The binding site on the ChsH2 C-terminal OB-fold domain-containing protein from Bacillales posed a mixed chemical problem. Aromatic and aliphatic side chains lay among an arginine, a histidine and several acids, so a binder had to cover greasy surface without stranding polar groups.

Target sequence: MAMVQVYECTQCEKKFAQQKWICPKCKNTEFHIKEVSGEGKVFSFTTIHVSSQEFSHLTPYSVALVDLQDGVRLTGRIMEKVEINDKVKCISNEDNTFVFEKISGIAGN

Starting nanobody sequence: QVQLQESGGGLVQAGGSLRLSCAASGSISADNVEGWYRQAPGKEREFVAAIILRVFTKYADSVKGRFTISRDNAKNTVYLQMNSLKPEDTAVYYCAVFDLFNPGYAYWGQGTQVTVSS

Computed backbone of the complex, before any changes:
């Protein structure tokens, strides 16, 4: 699981996924970089299908808005089908591109 | 705007190994798929292996356990390590780079010939 780096205002502690020069809540100009849990929940999603034979091995996959536990909302890529409220964890966040996978919460037999 | 150059092909005996390289230049989408495809004479181009979003790897069933895809981020280069080669692996191998959301607009390399003799 990858932790998510967020920018926390040093005055009001509001957290942001992207760097800010000025806090929109309290106008403070100083931020901590803080690592937060990459666990979250699917808020909304779009499923992508490709029917071409050359690329059909990639589908289906999803683009989702994911709510992290600390209240930060991110756009993520999930290389599987998802539903609203599915629990997910961040596995990569390079180049401001967040990749999630479902947390399989029930061991089955 | 992406230019791809394959290298590392050649003639090898069955059971041997080769390592293909695909050097990329230009701007690559953050939503990238980097893959290898192959085409034998008289056949359609088929999927071999891909790295998706620089995190996931996927392989055609015919190469699982024998081929490994990897990348070197510093060199912006993707590799295909091909072990236990068989005559049926003989083909022109192409690297491809595309946006996960626009696969029909892929950038393709020129191809490199791999020939596996018995």

All structures and rankings here were computed predictions, not measurements. Numbering runs sequentially along each chain rather than by an antibody scheme, and residues are the nanobody's unless marked as the target's.

The first candidate changed L to T at position 53, R to M at 54 and K to A at 58 in CDR2, plus L to F at 100 in CDR3. It ranked far lower than the start, which remained the current lead. No reliable pose emerged. L53 had packed against target R77, M79 and V99, and K58 had hydrogen-bonded to the backbone of target H57, so shortening both may have removed useful support.

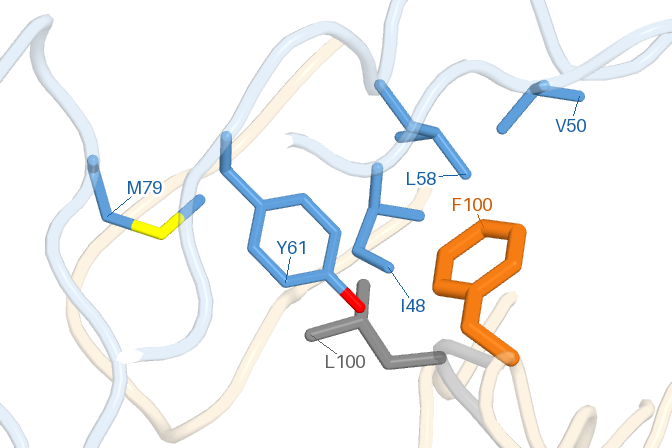
L to F at 100 near target Y61 and M79, with the old side chain gray, the new one orange and target residues blue. In every panel, a dashed line is a polar contact in that particular model; only those that persist from model to model count as bonds in the text.

Changing D to G at position 31 in CDR1 and A to T at 106 in CDR3 gave a candidate that ranked higher and became the lead. A salt bridge to target R77 gave way to a backbone hydrogen bond, while neighbouring A30 gained contacts with target E94 and D95. Removing an acid plausibly let CDR1 approach this acidic loop. Position 106 still only grazed target F55.

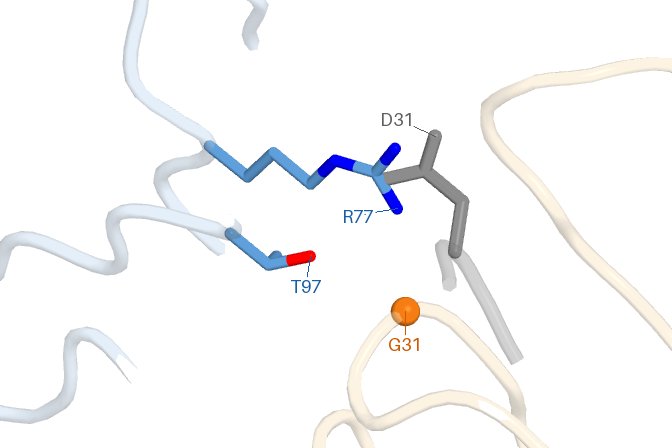
D to G at 31, with target R77 and T97.

Next came S to T at position 29 in CDR1, with A to S at 50 and F to Y at 56 in CDR2. The candidate ranked higher, and all three mutations were kept. T29 settled against target D95, and the new hydroxyls of S50 and Y56 offered hydrogen bonds to target H57 and E101, respectively. These polar pairings may have helped.

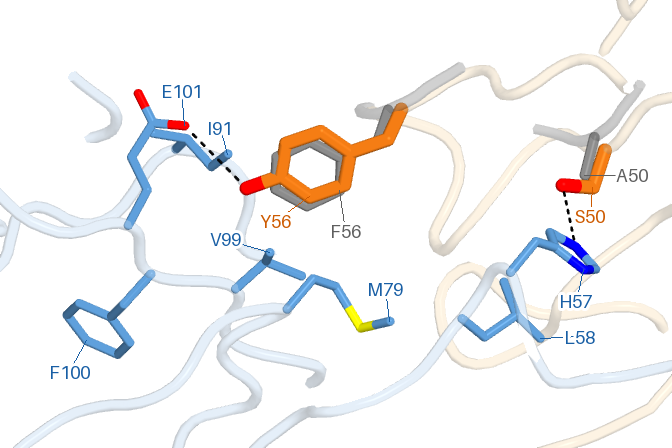
F to Y at 56 and A to S at 50, with target H57, I91 and E101.

A candidate with K to R at position 58, L to I at 100 and F to M at 101 ranked higher and took the lead. I100 kept its predecessor's contacts with target Y61 and added packing against target R77 and M79, a possible source of the gain. M101 kept the same partners, while position 58 lost its hydrogen bond.

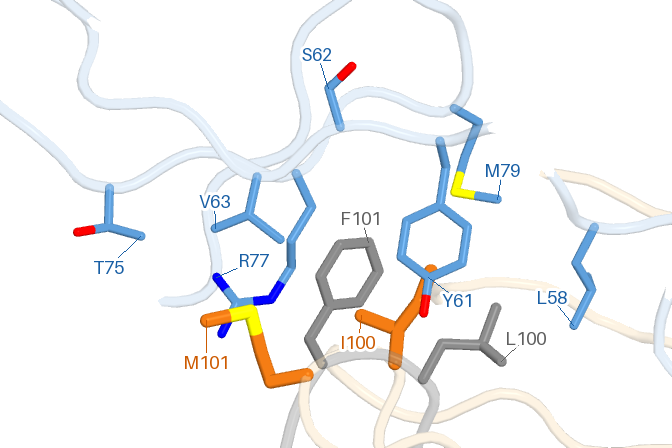
L to I at 100 and F to M at 101, with target Y61, V63, R77 and M79.

Mutating L to F at position 53, G to E at 104 and Y to R at 105 left the rank about level, and the lead stood. The new ring reached target Y61, but I100 lost its hydrogen bond to that residue, perhaps an even trade. Neither CDR3 mutation made steady contact.

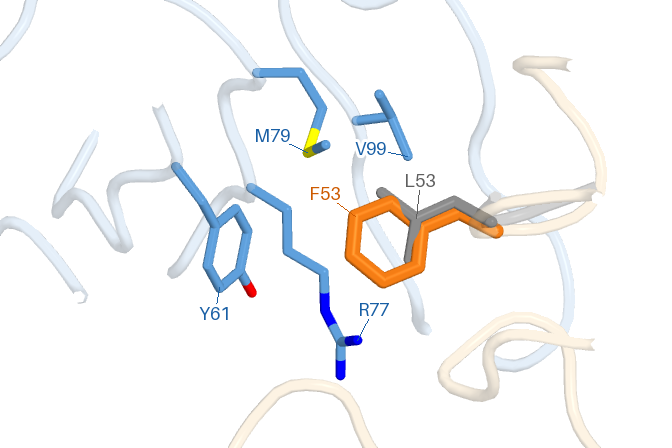
L to F at 53, with target Y61, R77, M79 and V99.

L to F at position 53 and Y to R at 105 returned, joined by Y to I at 56 and F to L at 98. This combination ranked higher and became the current lead. F53 again reached target Y61. I56 gave up target E101 but stayed against target M79 and I91, while L98 in CDR3 kept target F55 and released target L58. Comparison with the previous candidate suggested that the smaller side chains at 56 and 98, or the absence of E104, made the difference.

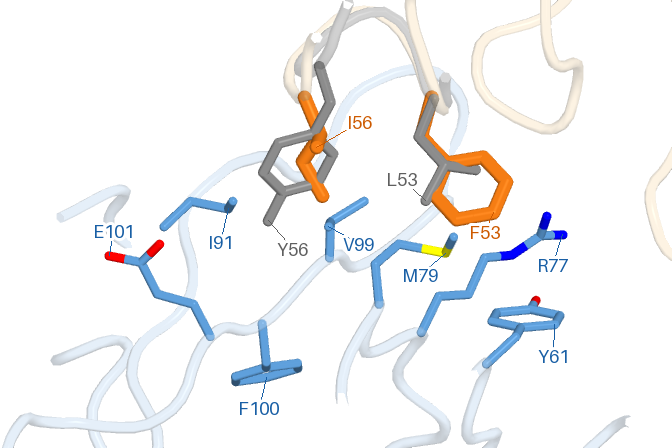
L to F at 53 and Y to I at 56, with target Y61, M79 and I91.

With F to Y at position 53, L to Y at 98 and P to N at 103, the design ranked far lower. Y53 lost target Y61 and N103 lost target F55, although Y98 reached target L58. Added polarity may have suited these hydrophobic surfaces poorly.

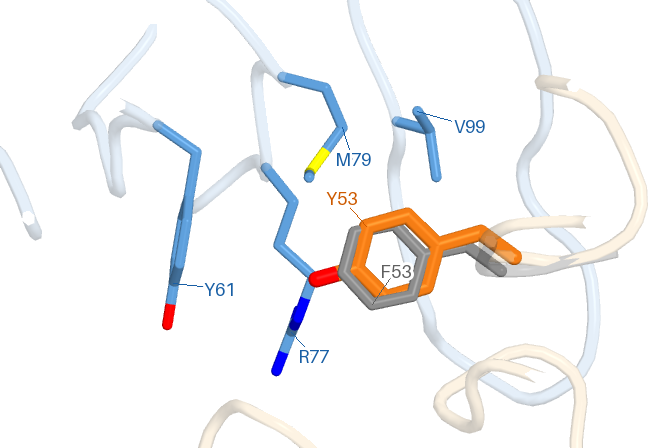
F to Y at 53, with target Y61, R77, M79 and V99.

Another candidate combined S to E at position 50, I to L at 52, R to H at 58 and L to F at 98. It ranked far lower and could not be placed with confidence. In the lead, S50 hydrogen-bonded to target H57, I52 lay against target L58 and M79, and R58 reached the backbone of target H57 and M79. Since earlier leads had tolerated F98, the CDR2 mutations were the likelier cause.

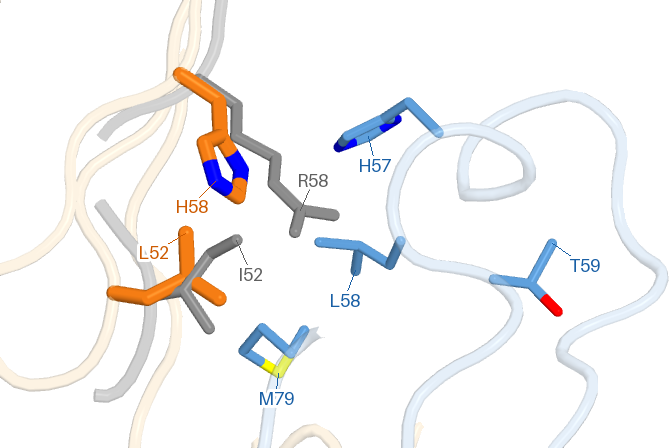
I to L at 52 and R to H at 58, with target H57, L58 and M79.

G to Y at position 31, R to P at 54 and R to A at 58 together ranked far lower. The pose was uncertain, but proline could not replace the lead's salt bridges from R54 to target E94 and D95, and alanine lacked the reach of R58. Tyrosine may also have crowded CDR1.

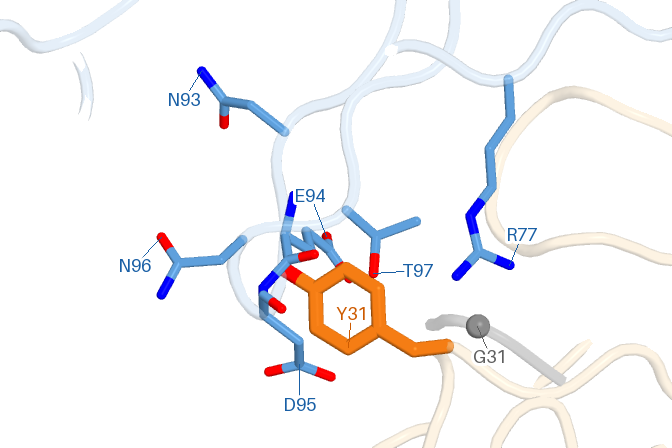
G to Y at 31, laid onto the lead's pose, with target R77, E94 and D95.

The next mutations were G to L at position 31, V to W at 33 and L to D at 98, and the result ranked far lower. W33 spread from target L58 onto target F55 and H57, but CDR1 lost its backbone hydrogen bonds to target R77 and D95. D98 left target F55, as might be expected of an acid replacing a hydrocarbon beside an aromatic ring.

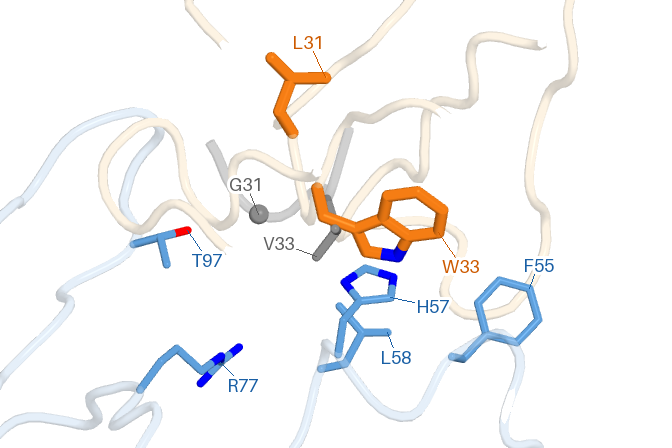
V to W at 33 and G to L at 31, with target F55, H57, L58 and R77.

Exchanging I to L at position 100, M to F at 101 and T to S at 106 produced a lower rank. L100 kept the same partners and F101 added target Y61, yet positions 103 and 106 both lost target F55. That loss may have outweighed the new aromatic contact.

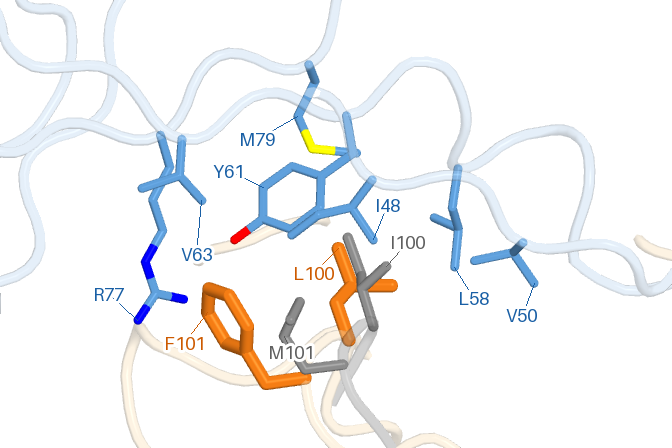
I to L at 100 and M to F at 101, with target I48, L58 and Y61.

A to S at position 30, F to L at 53 and M to F at 101 ranked lower than the lead. S30 lost target E94 and D95, and L53 no longer reached target Y61. F101 traded target I48 for a broader patch, apparently without compensating.

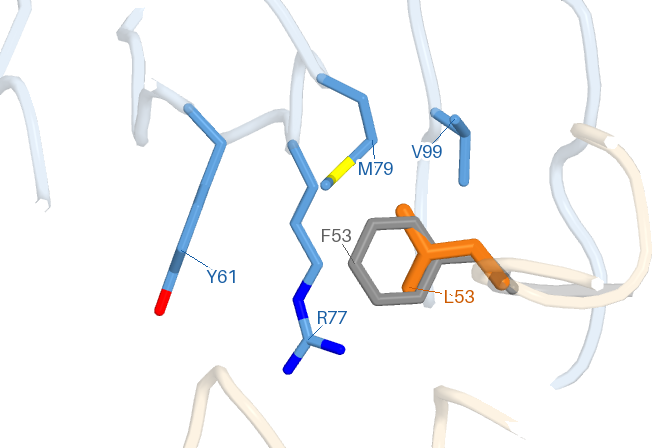
F to L at 53, with target Y61, R77, M79 and V99.

A candidate carrying A to D at position 30, L to A at 98 and I to F at 100 ranked far lower. D30 lost contact with target E94 and D95, consistent with repulsion between acids, and G31 lost its bond to target R77. A98 still touched target F55, and F100 added target V50, so extra packing at one position did not guarantee a better design.

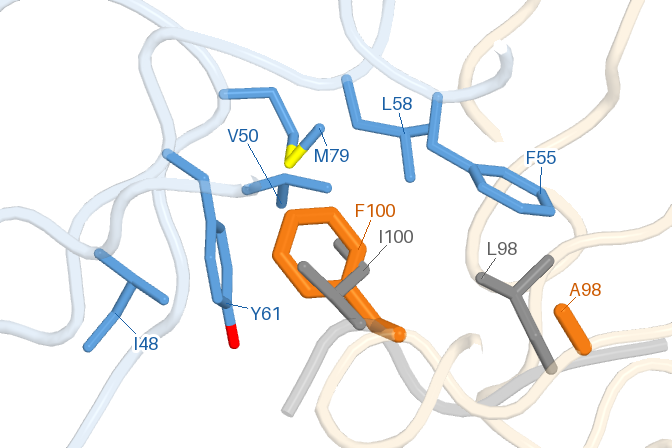
I to F at 100 and L to A at 98, with target V50, F55 and Y61.

S to D at position 50, V to L at 55, I to L at 56 and L to V at 98 sent the rank far lower. No dependable pose was available to explain why. V55 and I56 had both rested on target I91, where altered branching might have fitted badly, and an acid had again displaced the serine facing target H57.

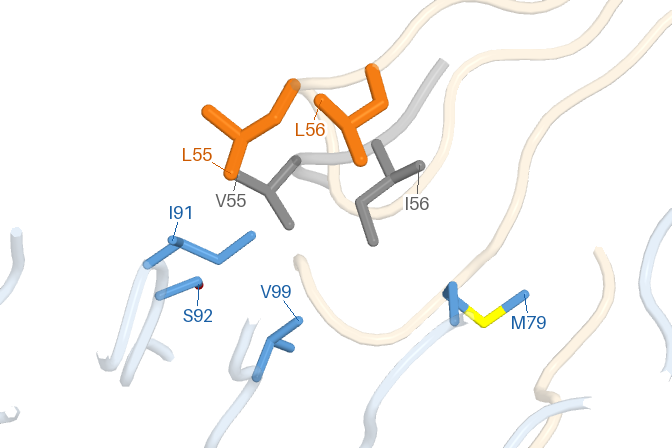
V to L at 55 and I to L at 56, with target M79, I91, S92 and V99.

Pairing V to I at position 33 with P to M at 103 ranked far lower. I33 still met target L58, but M103 left target F55 and I100 lost target L58 and M79. The rigid proline may have been holding CDR3 in shape.

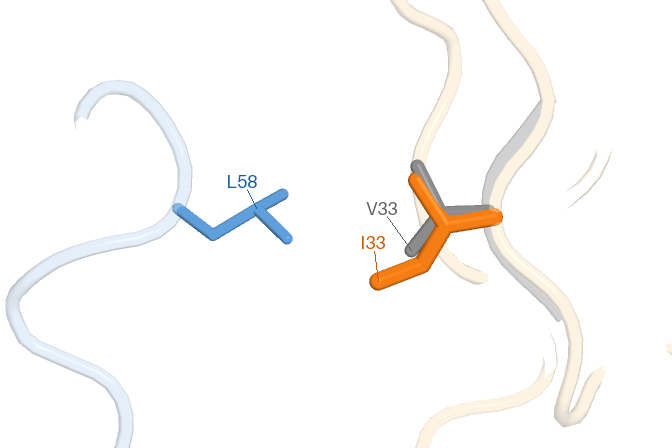
V to I at 33, with target L58.

After A to T at position 30, I to G at 56 and I to S at 100, the candidate ranked far lower and had no trustworthy pose. Both isoleucines had covered target M79, so stripping them away probably weakened the hydrophobic centre of the predicted interface.

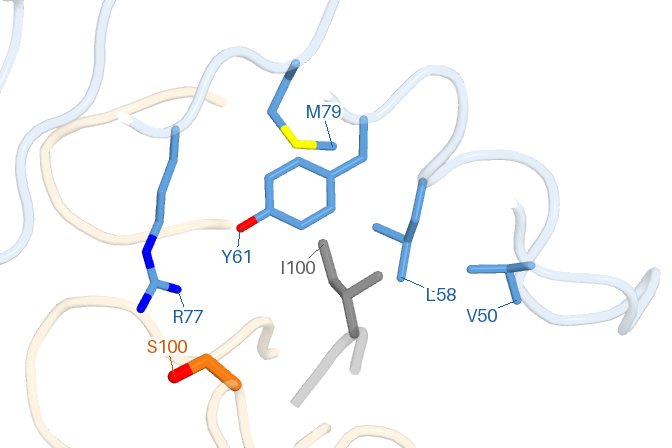
I to S at 100, laid onto the lead's pose, with target L58, Y61 and M79.

T to I at position 29 with I to V at 100 ranked lower. Position 29 merely brushed target D95 either way. Valine, one carbon smaller, kept target Y61 but lost target L58 and M79, making it the likelier cause.

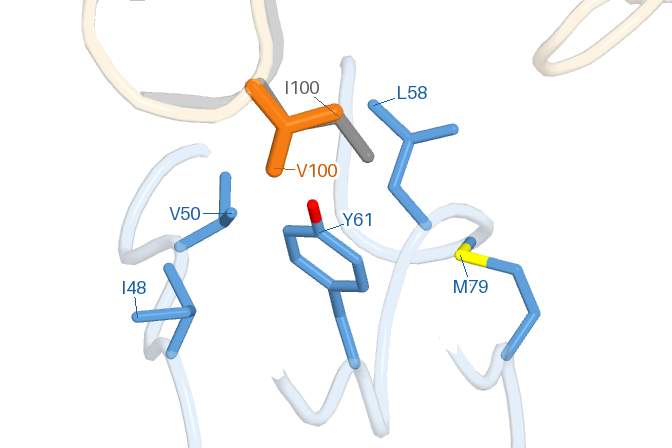
I to V at 100, with target L58, Y61 and M79.

The best design was therefore the sixth candidate, which ranked far higher than the start and had a confidently predicted interface. It carried T29, G31, S50, F53, I56, R58, L98, I100, M101, R105 and T106.

Final sequence: QVQLQESGGGLVQAGGSLRLSCAASGSITAGNVEGWYRQAPGKEREFVASIIFRVITRYADSVKGRFTISRDNAKNTVYLQMNSLKPEDTAVYYCAVLDIMNPGRTYWGQGTQVTVSS

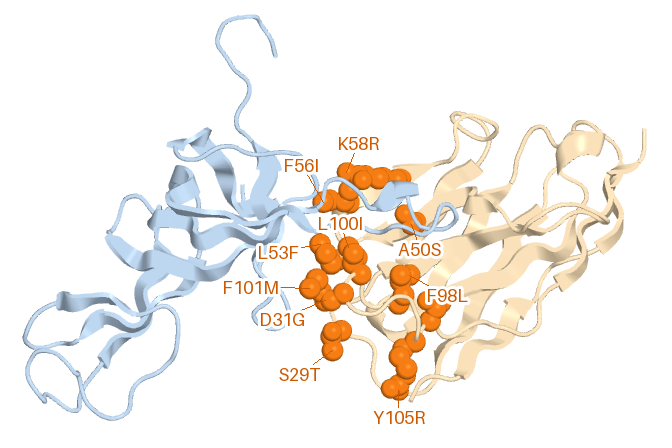
The final complex, with the target pale blue, the nanobody pale orange and side chains that differ from the start as orange spheres.

Because mutations always came in groups, preferences at single positions remained inferences. The predictions favored a hydrophobic centre, with I52, F53, V55, I56 and I100 covering target L58, Y61, M79, I91 and V99. They also favored nonpolar L98 and P103 against target F55, beside the unchanged framework contacts of Y37, R45 and F47. At the rim, they favored small A30 and G31 near target D95 and R77, a small hydroxyl at 50 for target H57, arginine at 54 for target E94 and D95, and a long hydrogen-bond donor at 58. They disfavored designs with acids at 30, 50 or 98, bulk at 31, short side chains at 58 or 100, or a replacement for the proline at 103.